User: The target is an acetyltransferase (GNAT) domain-containing protein from Arcanobacterium phocae.

Target sequence: MEQKQAIFSDSDTFSGDEIQQLYDSVGWSSYTQQLEVLLAGLRQSTRVVTARQNGKLIGLCRLMSDGATIVYIQDILVSPEFQRTSVGSRLLMLALEPYSGVRQKVLLTDNEEQQRAFYMKHGFTEIQDYSSSELRAFVQIHGV

Starting nanobody: EVQLVESGGGLVQAGGSLRLSCVASGITIEDEVMAWYRQPPGNERDWVATILGELTSYADSVKGRFTVSRDNAKNTLYLQMNSLEPEDTATYYCWDADEQIWGQGTLVTVSS

Predicted starting complex, target first:
Amino acid sequence: MEQKQAIFSDSDTFSGDEIQQLYDSVGWSSYTQQLEVLLAGLRQSTRVVTARQNGKLIGLCRLMSDGATIVYIQDILVSPEFQRTSVGSRLLMLALEPYSGVRQKVLLTDNEEQQRAFYMKHGFTEIQDYSSSELRAFVQIHGV
Amino acid sequence: EVQLVESGGGLVQAGGSLRLSCVASGITIEDEVMAWYRQPPGNERDWVATILGELTSYADSVKGRFTVSRDNAKNTLYLQMNSLEPEDTATYYCWDADEQIWGQGTLVTVSS
């Protein structure tokens, strides 16, 4: 019954205030301290799927892709009151739907068991557990 | 109490088909994220497919050969497996991600 009230869209338009409220609600305040940079990133993202309940933005998933060889999942976030629902999974599955044929799907996330479990239920494997074991990942992240 | 019971496994020759069933009790699967995993002889569990509502996703190794579906009236998850190969030999488990509950598994053996 709760899911009948949430509306998902891949063509939504949203305000800076809505984005600030959503990102702040999950503690991602470093993003909203440079809101215009975040908004520019959202505009440049290949695909953004939103979830709304009663008009309120309650979740978002965004990704970058060349449409053919790679998809990078940058953000999935759901407001705290909806985190015990299927909203996050629905956002991810809807965001990835056009890319079912893309061989490489990649993301980075915090070292939290709950996030690990979330991605594993959607078929992701941590790189150190990948069965071929022939891959390395390299990162350069400022502020750590 | 939530329980998931798999059935439909067995011995099949390469190229054959099987349909696995997973009957759920204690939950209503209609709104759950449900998945199939398999564990080949050895030790690693591999993701096979996920379903949420009408949304589905598949591992590359089974895409085009396997289909996940469900019958909400029977509270049952299905995995239709076609064009089976010896590499598909495994114990197949259904999984409710939100409850973090596994079924007991059903063995599929594909002979060459």
């Amino acid at each position: 019954m709760e899911q009948k009230q949430a509306i998902f869209s891949d063509s939504d338009t949203f305000s800076g205030d809505e984005i600030q409220q959503l990102y702040d609600s999950v503690g991602w305040s470093s993003y909203t301290q440079q809101l215009e940079v975040l908004l520019a990133g959202l505009r440049q993202s290949t695909r953004v799927v939103t979830a709304r309940q009663n008009g309120k933005l309650i979740g978002l998933c965004r990704l970058m892709s060349d449409g053919a060889t790679i998809v990078y999942i940058q953000d999935i976030l759901v407001s705290p009151e909806f985190q015990r629902t299927s909203v996050g999974s629905r956002l991810l599955m809807l965001a990835l739907e056009p890319y079912s044929g893309v061989r490489q799907k990649v993301l980075l996330t915090d070292n939290e068991e709950q996030q690990r479990a979330f991605y594993m239920k959607h078929g992701f494997t941590e790189i150190q557990d990948y069965s071929s074991s022939e891959l390395r990942a390299f990162v350069q992240i400022h502020g750590v | 109490e939530v329980q998931l019971v798999e059935s439909g496994g067995g011995l099949v020759q390469a190229g054959g088909s099987l349909r696995l069933s997973c009957v759920a009790s204690g939950i209503t699967i209609e709104d759950e994220v449900m998945a199939w995993y398999r564990q080949p002889p050895g030790n690693e569990r591999d993701w096979v497919a996920t379903i949420l509502g009408e949304l589905t996703s598949y591992a590359d190794s089974v895409k085009g050969r396997f289909t996940v579906s469900r019958d909400n009236a029977k509270n049952t998850l299905y995995l239709q497996m076609n064009s089976l190969e010896p590499e598909d030999t495994a114990t197949y488990y259904c999984w409710d991600a939100d409850e973090q509950i596994w079924g007991q598994g059903t063995l599929v053996t594909v002979s060459s």

All structures and binding effects here are computed by a model, not measured.

What does V33S do to the nanobody, numbering sequentially along each chain?

Reply: It ranks far lower. V33, in CDR1, only grazes the target's S89, K121 and H122, yet the serine mutant has no reliable pose. Such light contacts do not explain the size of the loss.

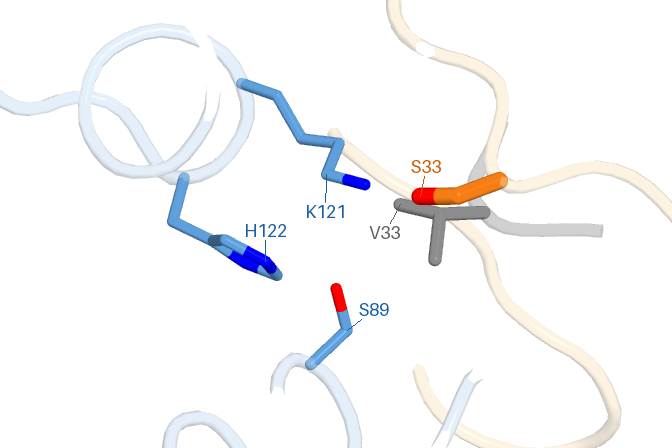
V33S near target S89, K121 and H122, with the old side chain gray, the new one orange and target residues blue. Dashes in these pictures mark polar contacts in a single prediction; the discussion ignores those that don't recur across predictions.

User: What about D31E?

Reply: Predicted binding is unchanged. Both acids just brush target S86 from CDR1, so the extra length adds little. The starting design remains the baseline.

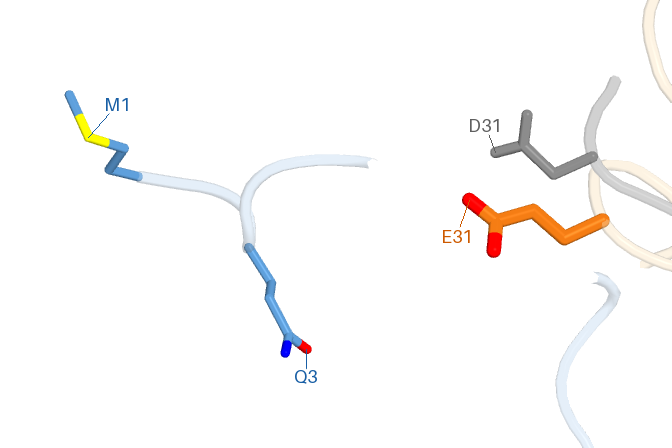
D31E with target M1 and Q3.

User: And G53D together with S57M?

Reply: This mutant ranks higher and becomes the baseline. Both mutations are in CDR2. G53 has no lasting contact, whereas aspartate lies against target R90 and forms a salt bridge. S57 hardly reaches target M93, while the longer, nonpolar methionine packs against both M93 and H122. Either mutation or both could account for the gain.

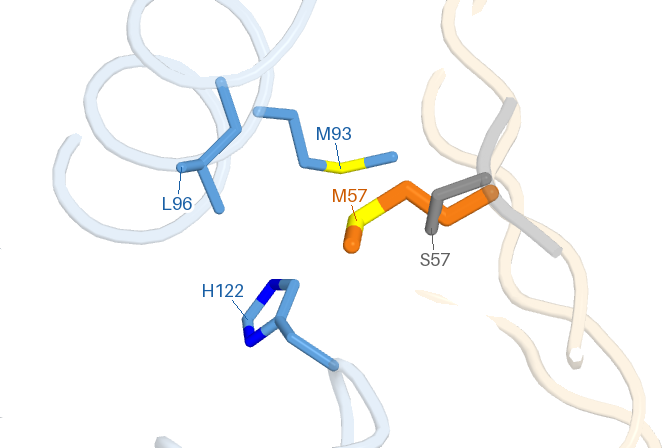
S57M with target M93, L96 and H122.

User: How does V33Y with D98W fare?

Reply: It gives a large predicted loss. In the baseline, V33 rests against target K121 and CDR3's D98 forms a salt bridge with it. The mutant cannot be placed with confidence. Aromatic bulk may crowd the lysine, and an opposite charge is gone, but the effects cannot be separated.

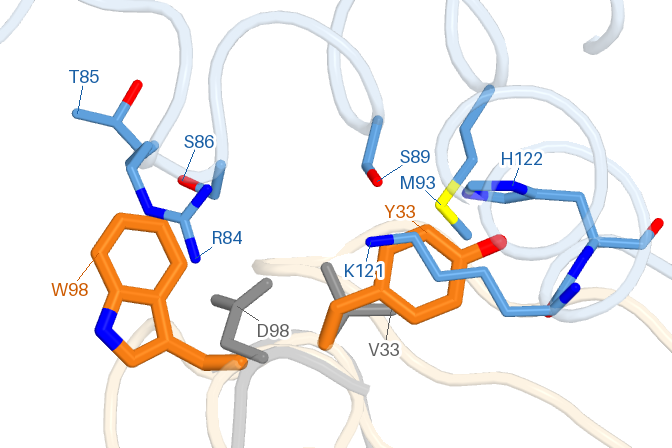
V33Y and D98W laid onto the baseline pose, near target S89, K121 and H122.

User: What if D31E is combined with L52N?

Reply: Predicted binding is sharply reduced. No dependable pose remains. CDR2's L52 ordinarily lies along target S86, S89, R90 and M93, a helical surface that polar asparagine may cover poorly. D31E is neutral alone in the starting design, which makes L52N the likelier cause.

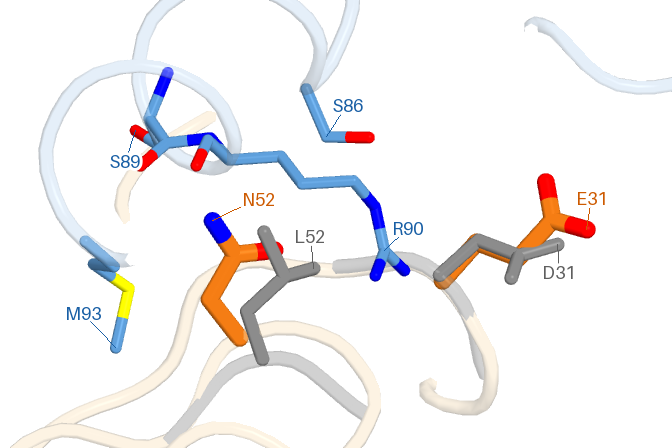
L52N and D31E laid onto the baseline pose, with target S86, S89, R90 and M93.

User: Does E32D matter?

Reply: The ranking holds about level. Neither acid at this CDR1 position keeps up a contact with the target, so shortening it has little to disturb.

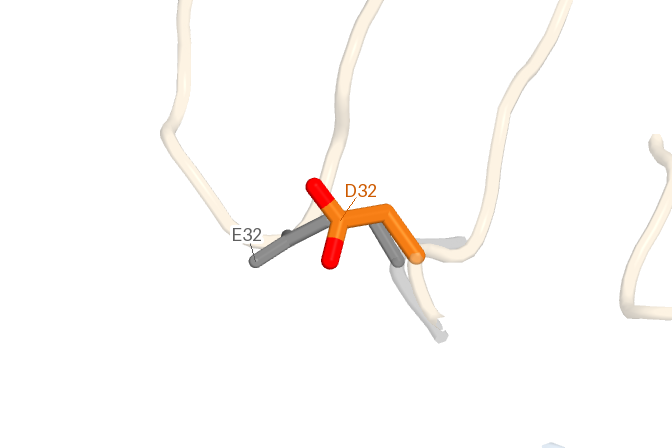
E32D, with no target residue close enough to draw.

User: What happens with V33N?

Reply: It ranks far below the baseline. Valine packs against target K121, while asparagine leaves the pose uncertain. Its amide may fit poorly beside the lysine's hydrocarbon stem.

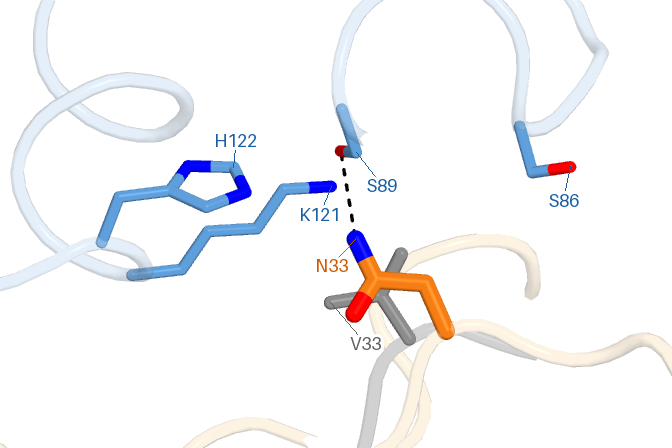
V33N with target S86, S89, K121 and H122.

User: And D31L?

Reply: There is no real change in predicted binding. The faint touch on target S86 disappears, along with a negative charge, so position 31 seems to contribute little. D31 stays.

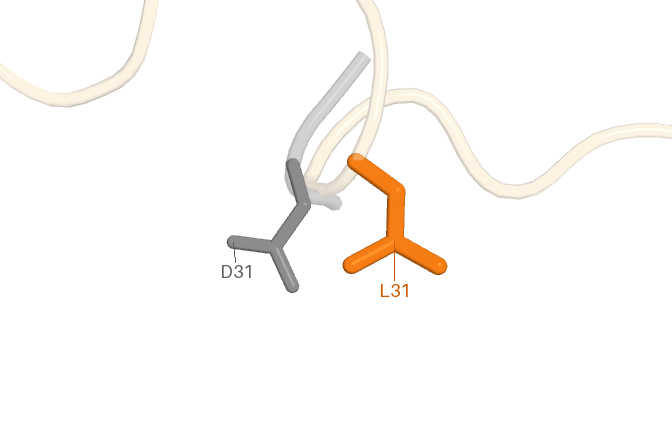
D31L, with no target residue within drawing range.

User: What does V33S do now that D53 and M57 are present?

Reply: Here it is a predicted gain, and the mutant becomes the baseline. Serine still packs against target K121. The binder's framework residue W47 gains a hydrogen bond to the K121 backbone, and CDR3's W95 adds packing against target A117 and M120.

The smaller side chain may let the nanobody settle closer. Since the same mutation ranks far lower in the starting design, its benefit appears to depend on the altered CDR2.

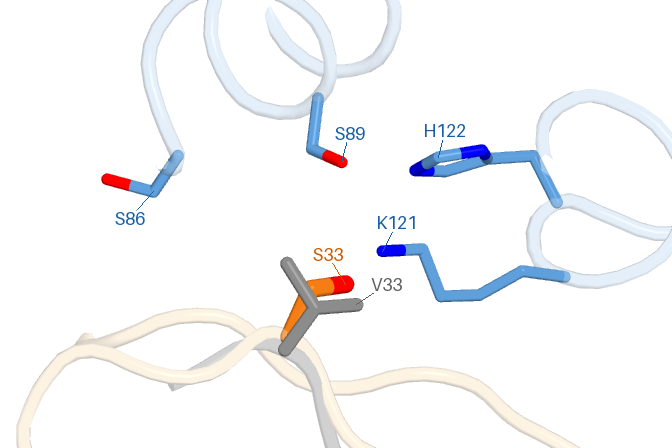
V33S with target S86, S89, K121 and H122.

User: How about D53V with L55I?

Reply: The pair ranks much lower. Valine gives up D53's packing and salt bridge with target R90, and CDR2's residue 55 shifts from target M93 and L94 to R90 and M93. The binder also loses E54's salt bridge to R90 and the hydrogen bonds from W47 and K63 to the backbones of target K121 and S100. Leaving the arginine without its acidic partners is a plausible cause, though isoleucine's branching may contribute.

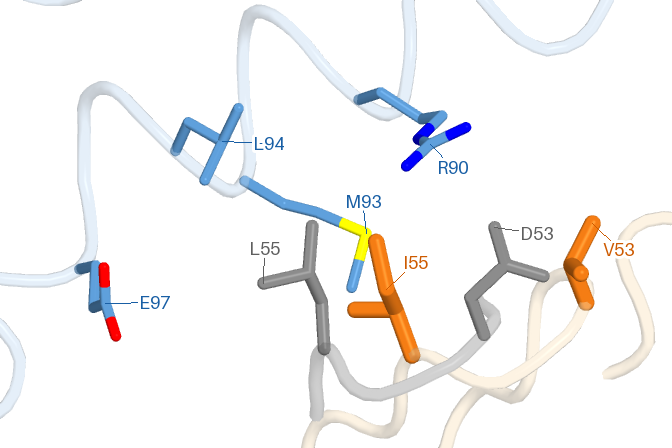
L55I and D53V with target R90, M93, L94 and E97.

User: What if M57S restores the original serine?

Reply: Predicted binding is reduced. Packing against target M93 and H122 dwindles to a slight touch on M93. The binder's S33 gains hydrogen bonds to target S89 and K121, but these apparently cannot compensate. This single mutation shows that methionine helps in its own right, so M57 stays.

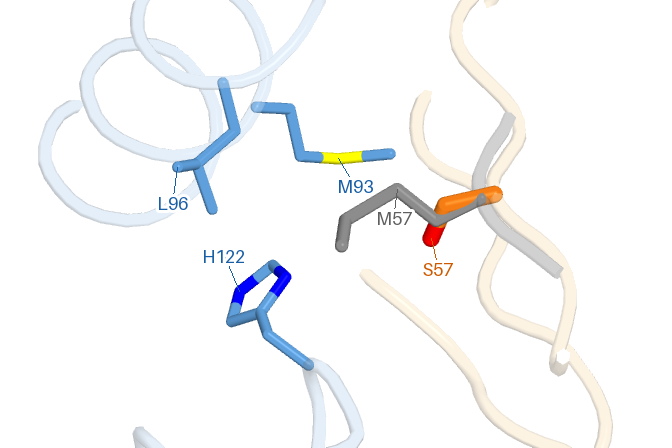
M57S with target M93, L96 and H122.

User: And S33A with T50I?

Reply: The predicted loss is large. The model finds no convincing pose. In the baseline, S33 sits against target K121, while CDR2's T50 packs against target M93 and hydrogen-bonds to the K121 backbone. Both mutations remove a hydroxyl, and isoleucine adds bulk, so either could be responsible.

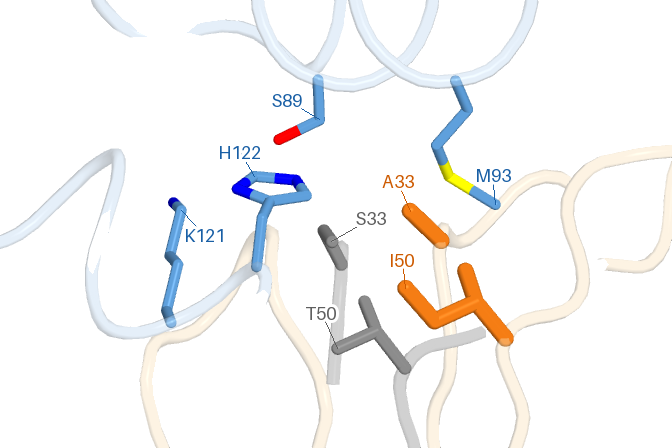
T50I and S33A with target S89, M93, K121 and H122.

User: What does A35W do?

Reply: It ranks far lower. A35, in CDR1, only skims target K121. Tryptophan packs against target H122 and G123, but with the nanobody in a different pose, suggesting that the original arrangement has no room for it.

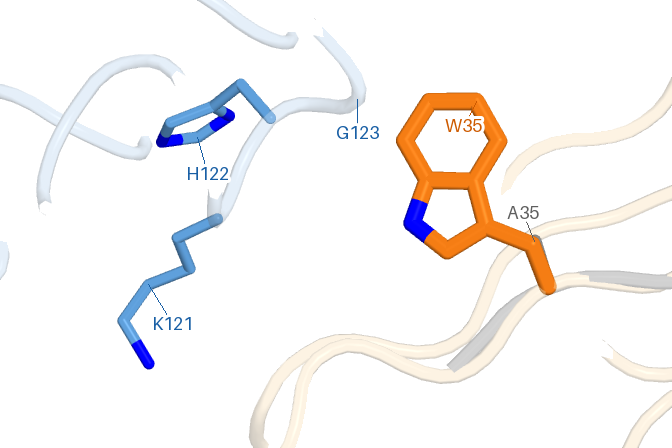
A35W with target K121, H122 and G123, the old binder laid onto the new pose.

User: How does S33I compare?

Reply: Predicted binding falls steeply. Serine fits against target K121, whereas isoleucine yields no trustworthy pose. The space is probably too tight for this larger, branched side chain.

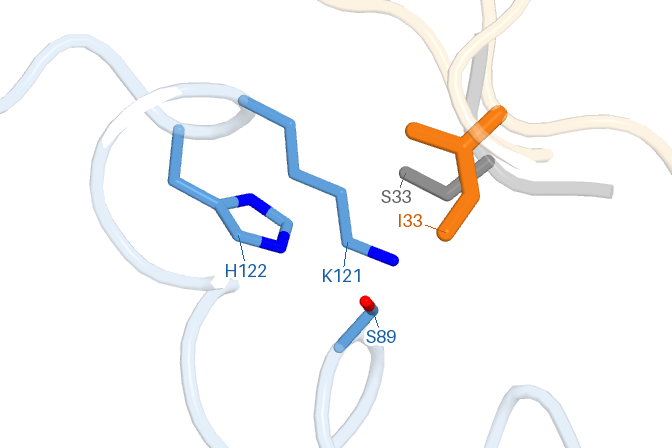
S33I with target S89, K121 and H122.

User: What about S33D with L52S?

Reply: Predicted binding is essentially unchanged. D33 keeps the packing against target K121 and adds a salt bridge to it. S52 abandons leucine's broad helix contact and merely grazes K121. The binder's T50 gains packing on K121, L55 trades target L94 for S89, and D53 loses its hold on target R90.

Gains near the lysine may offset losses near the arginine, though neither mutation is tested alone. The baseline keeps S33 and L52.

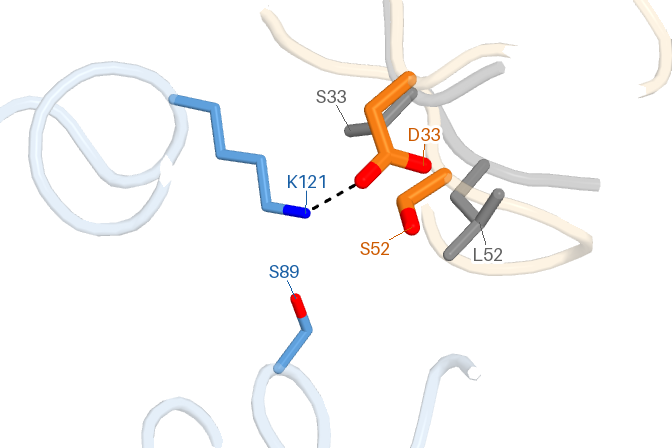
L52S and S33D with target S89 and K121, the old binder laid onto the new pose.

User: And D53Q?

Reply: This is a predicted loss. Glutamine hydrogen-bonds to target R90, but aspartate's salt bridge and packing are gone. A neutral polar group seems a poorer partner for this arginine than a negative charge.

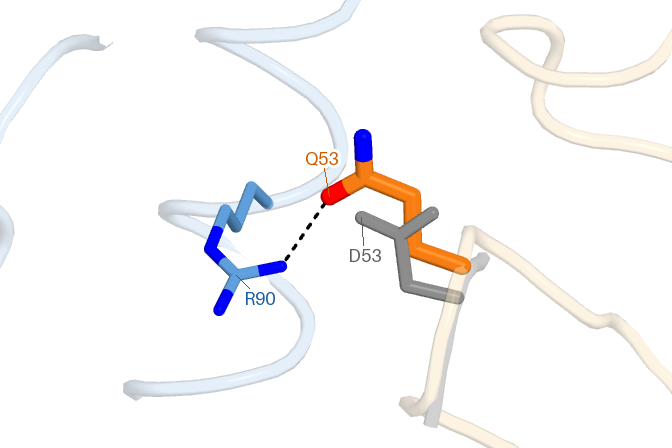
D53Q with target R90.

User: What comes of A97G?

Reply: Predicted binding is greatly improved, making this the new baseline. CDR3's A97 packs against target A117 and K121, which glycine scarcely touches. Meanwhile, the binder's S33 exchanges its packing on K121 for hydrogen bonds to target S89, K121 and H122. The binder's W47 hydrogen bond and D98 salt bridge to K121 both disappear.

Removing the methyl group may give the lysine room, or let the loop adjust, so that this polar network can form.

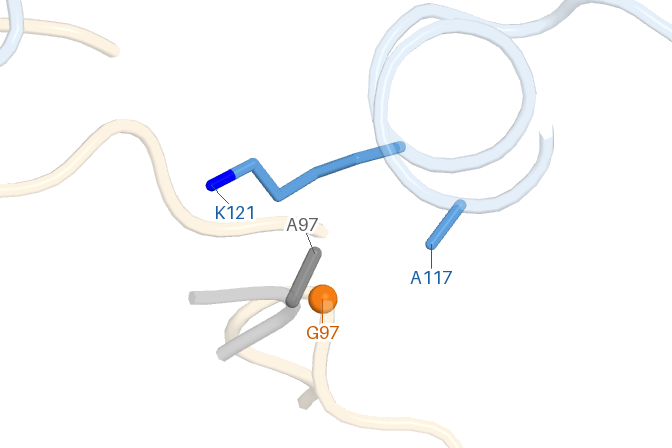
A97G with target A117 and K121.

User: How does A35F fare?

Reply: It ranks far below the baseline. Phenylalanine presses against target K121, which alanine only brushes, and framework Y37 gains a hydrogen bond to that residue's backbone. However, the binder's S33 loses its hydrogen bonds to target S89 and K121, and its K63 comes near the like-charged target K105. As with tryptophan, the ring seems too bulky here.

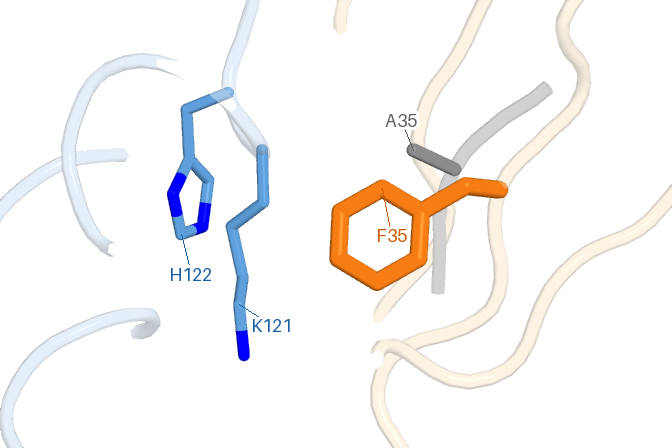
A35F with target K121 and H122.

User: Which design ranks highest overall?

Reply: The one carrying V33S, G53D, S57M and A97G. It ranks far above the start and has a confidently predicted interface.

Final nanobody: EVQLVESGGGLVQAGGSLRLSCVASGITIEDESMAWYRQPPGNERDWVATILDELTMYADSVKGRFTVSRDNAKNTLYLQMNSLEPEDTATYYCWDGDEQIWGQGTLVTVSS

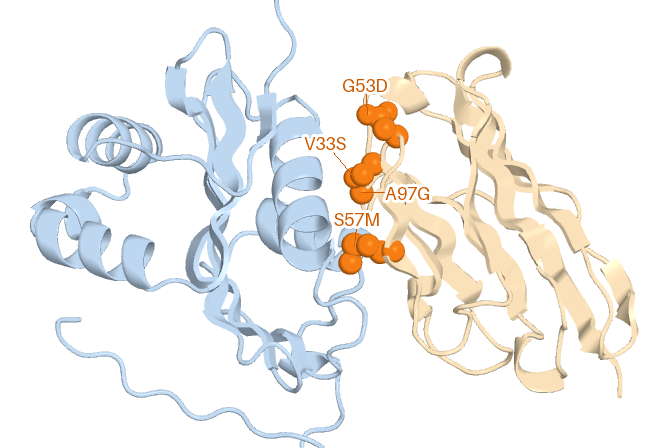
The final complex, with the target pale blue, the binder pale orange and side chains that differ from the start as orange spheres.

User: What does this target want from a binder?

Reply: The predictions favor engaging two helical patches. Around target R90 and M93, they favor an acid at binder position 53, with E54 also pairing with the arginine. L52, L55 and M57 provide nonpolar packing, and M57 reaches across to target H122.

Around target K121, they favor small residues: A35, G97 and, once D53 and M57 are in place, a hydrogen-bonding S33. The binder's T50 and Y37 bond to the target backbone here, while W47 and W95 pack alongside. Binder positions 31 and 32 are indifferent to the mutations tried.

The changes to avoid are bulky side chains at 33 or 35, loss of the charge at 53 and serine at 57. A polar residue at 52 looks risky, holding level only as serine alongside D33. An added contact is no sure predicted gain, especially when it displaces those around K121.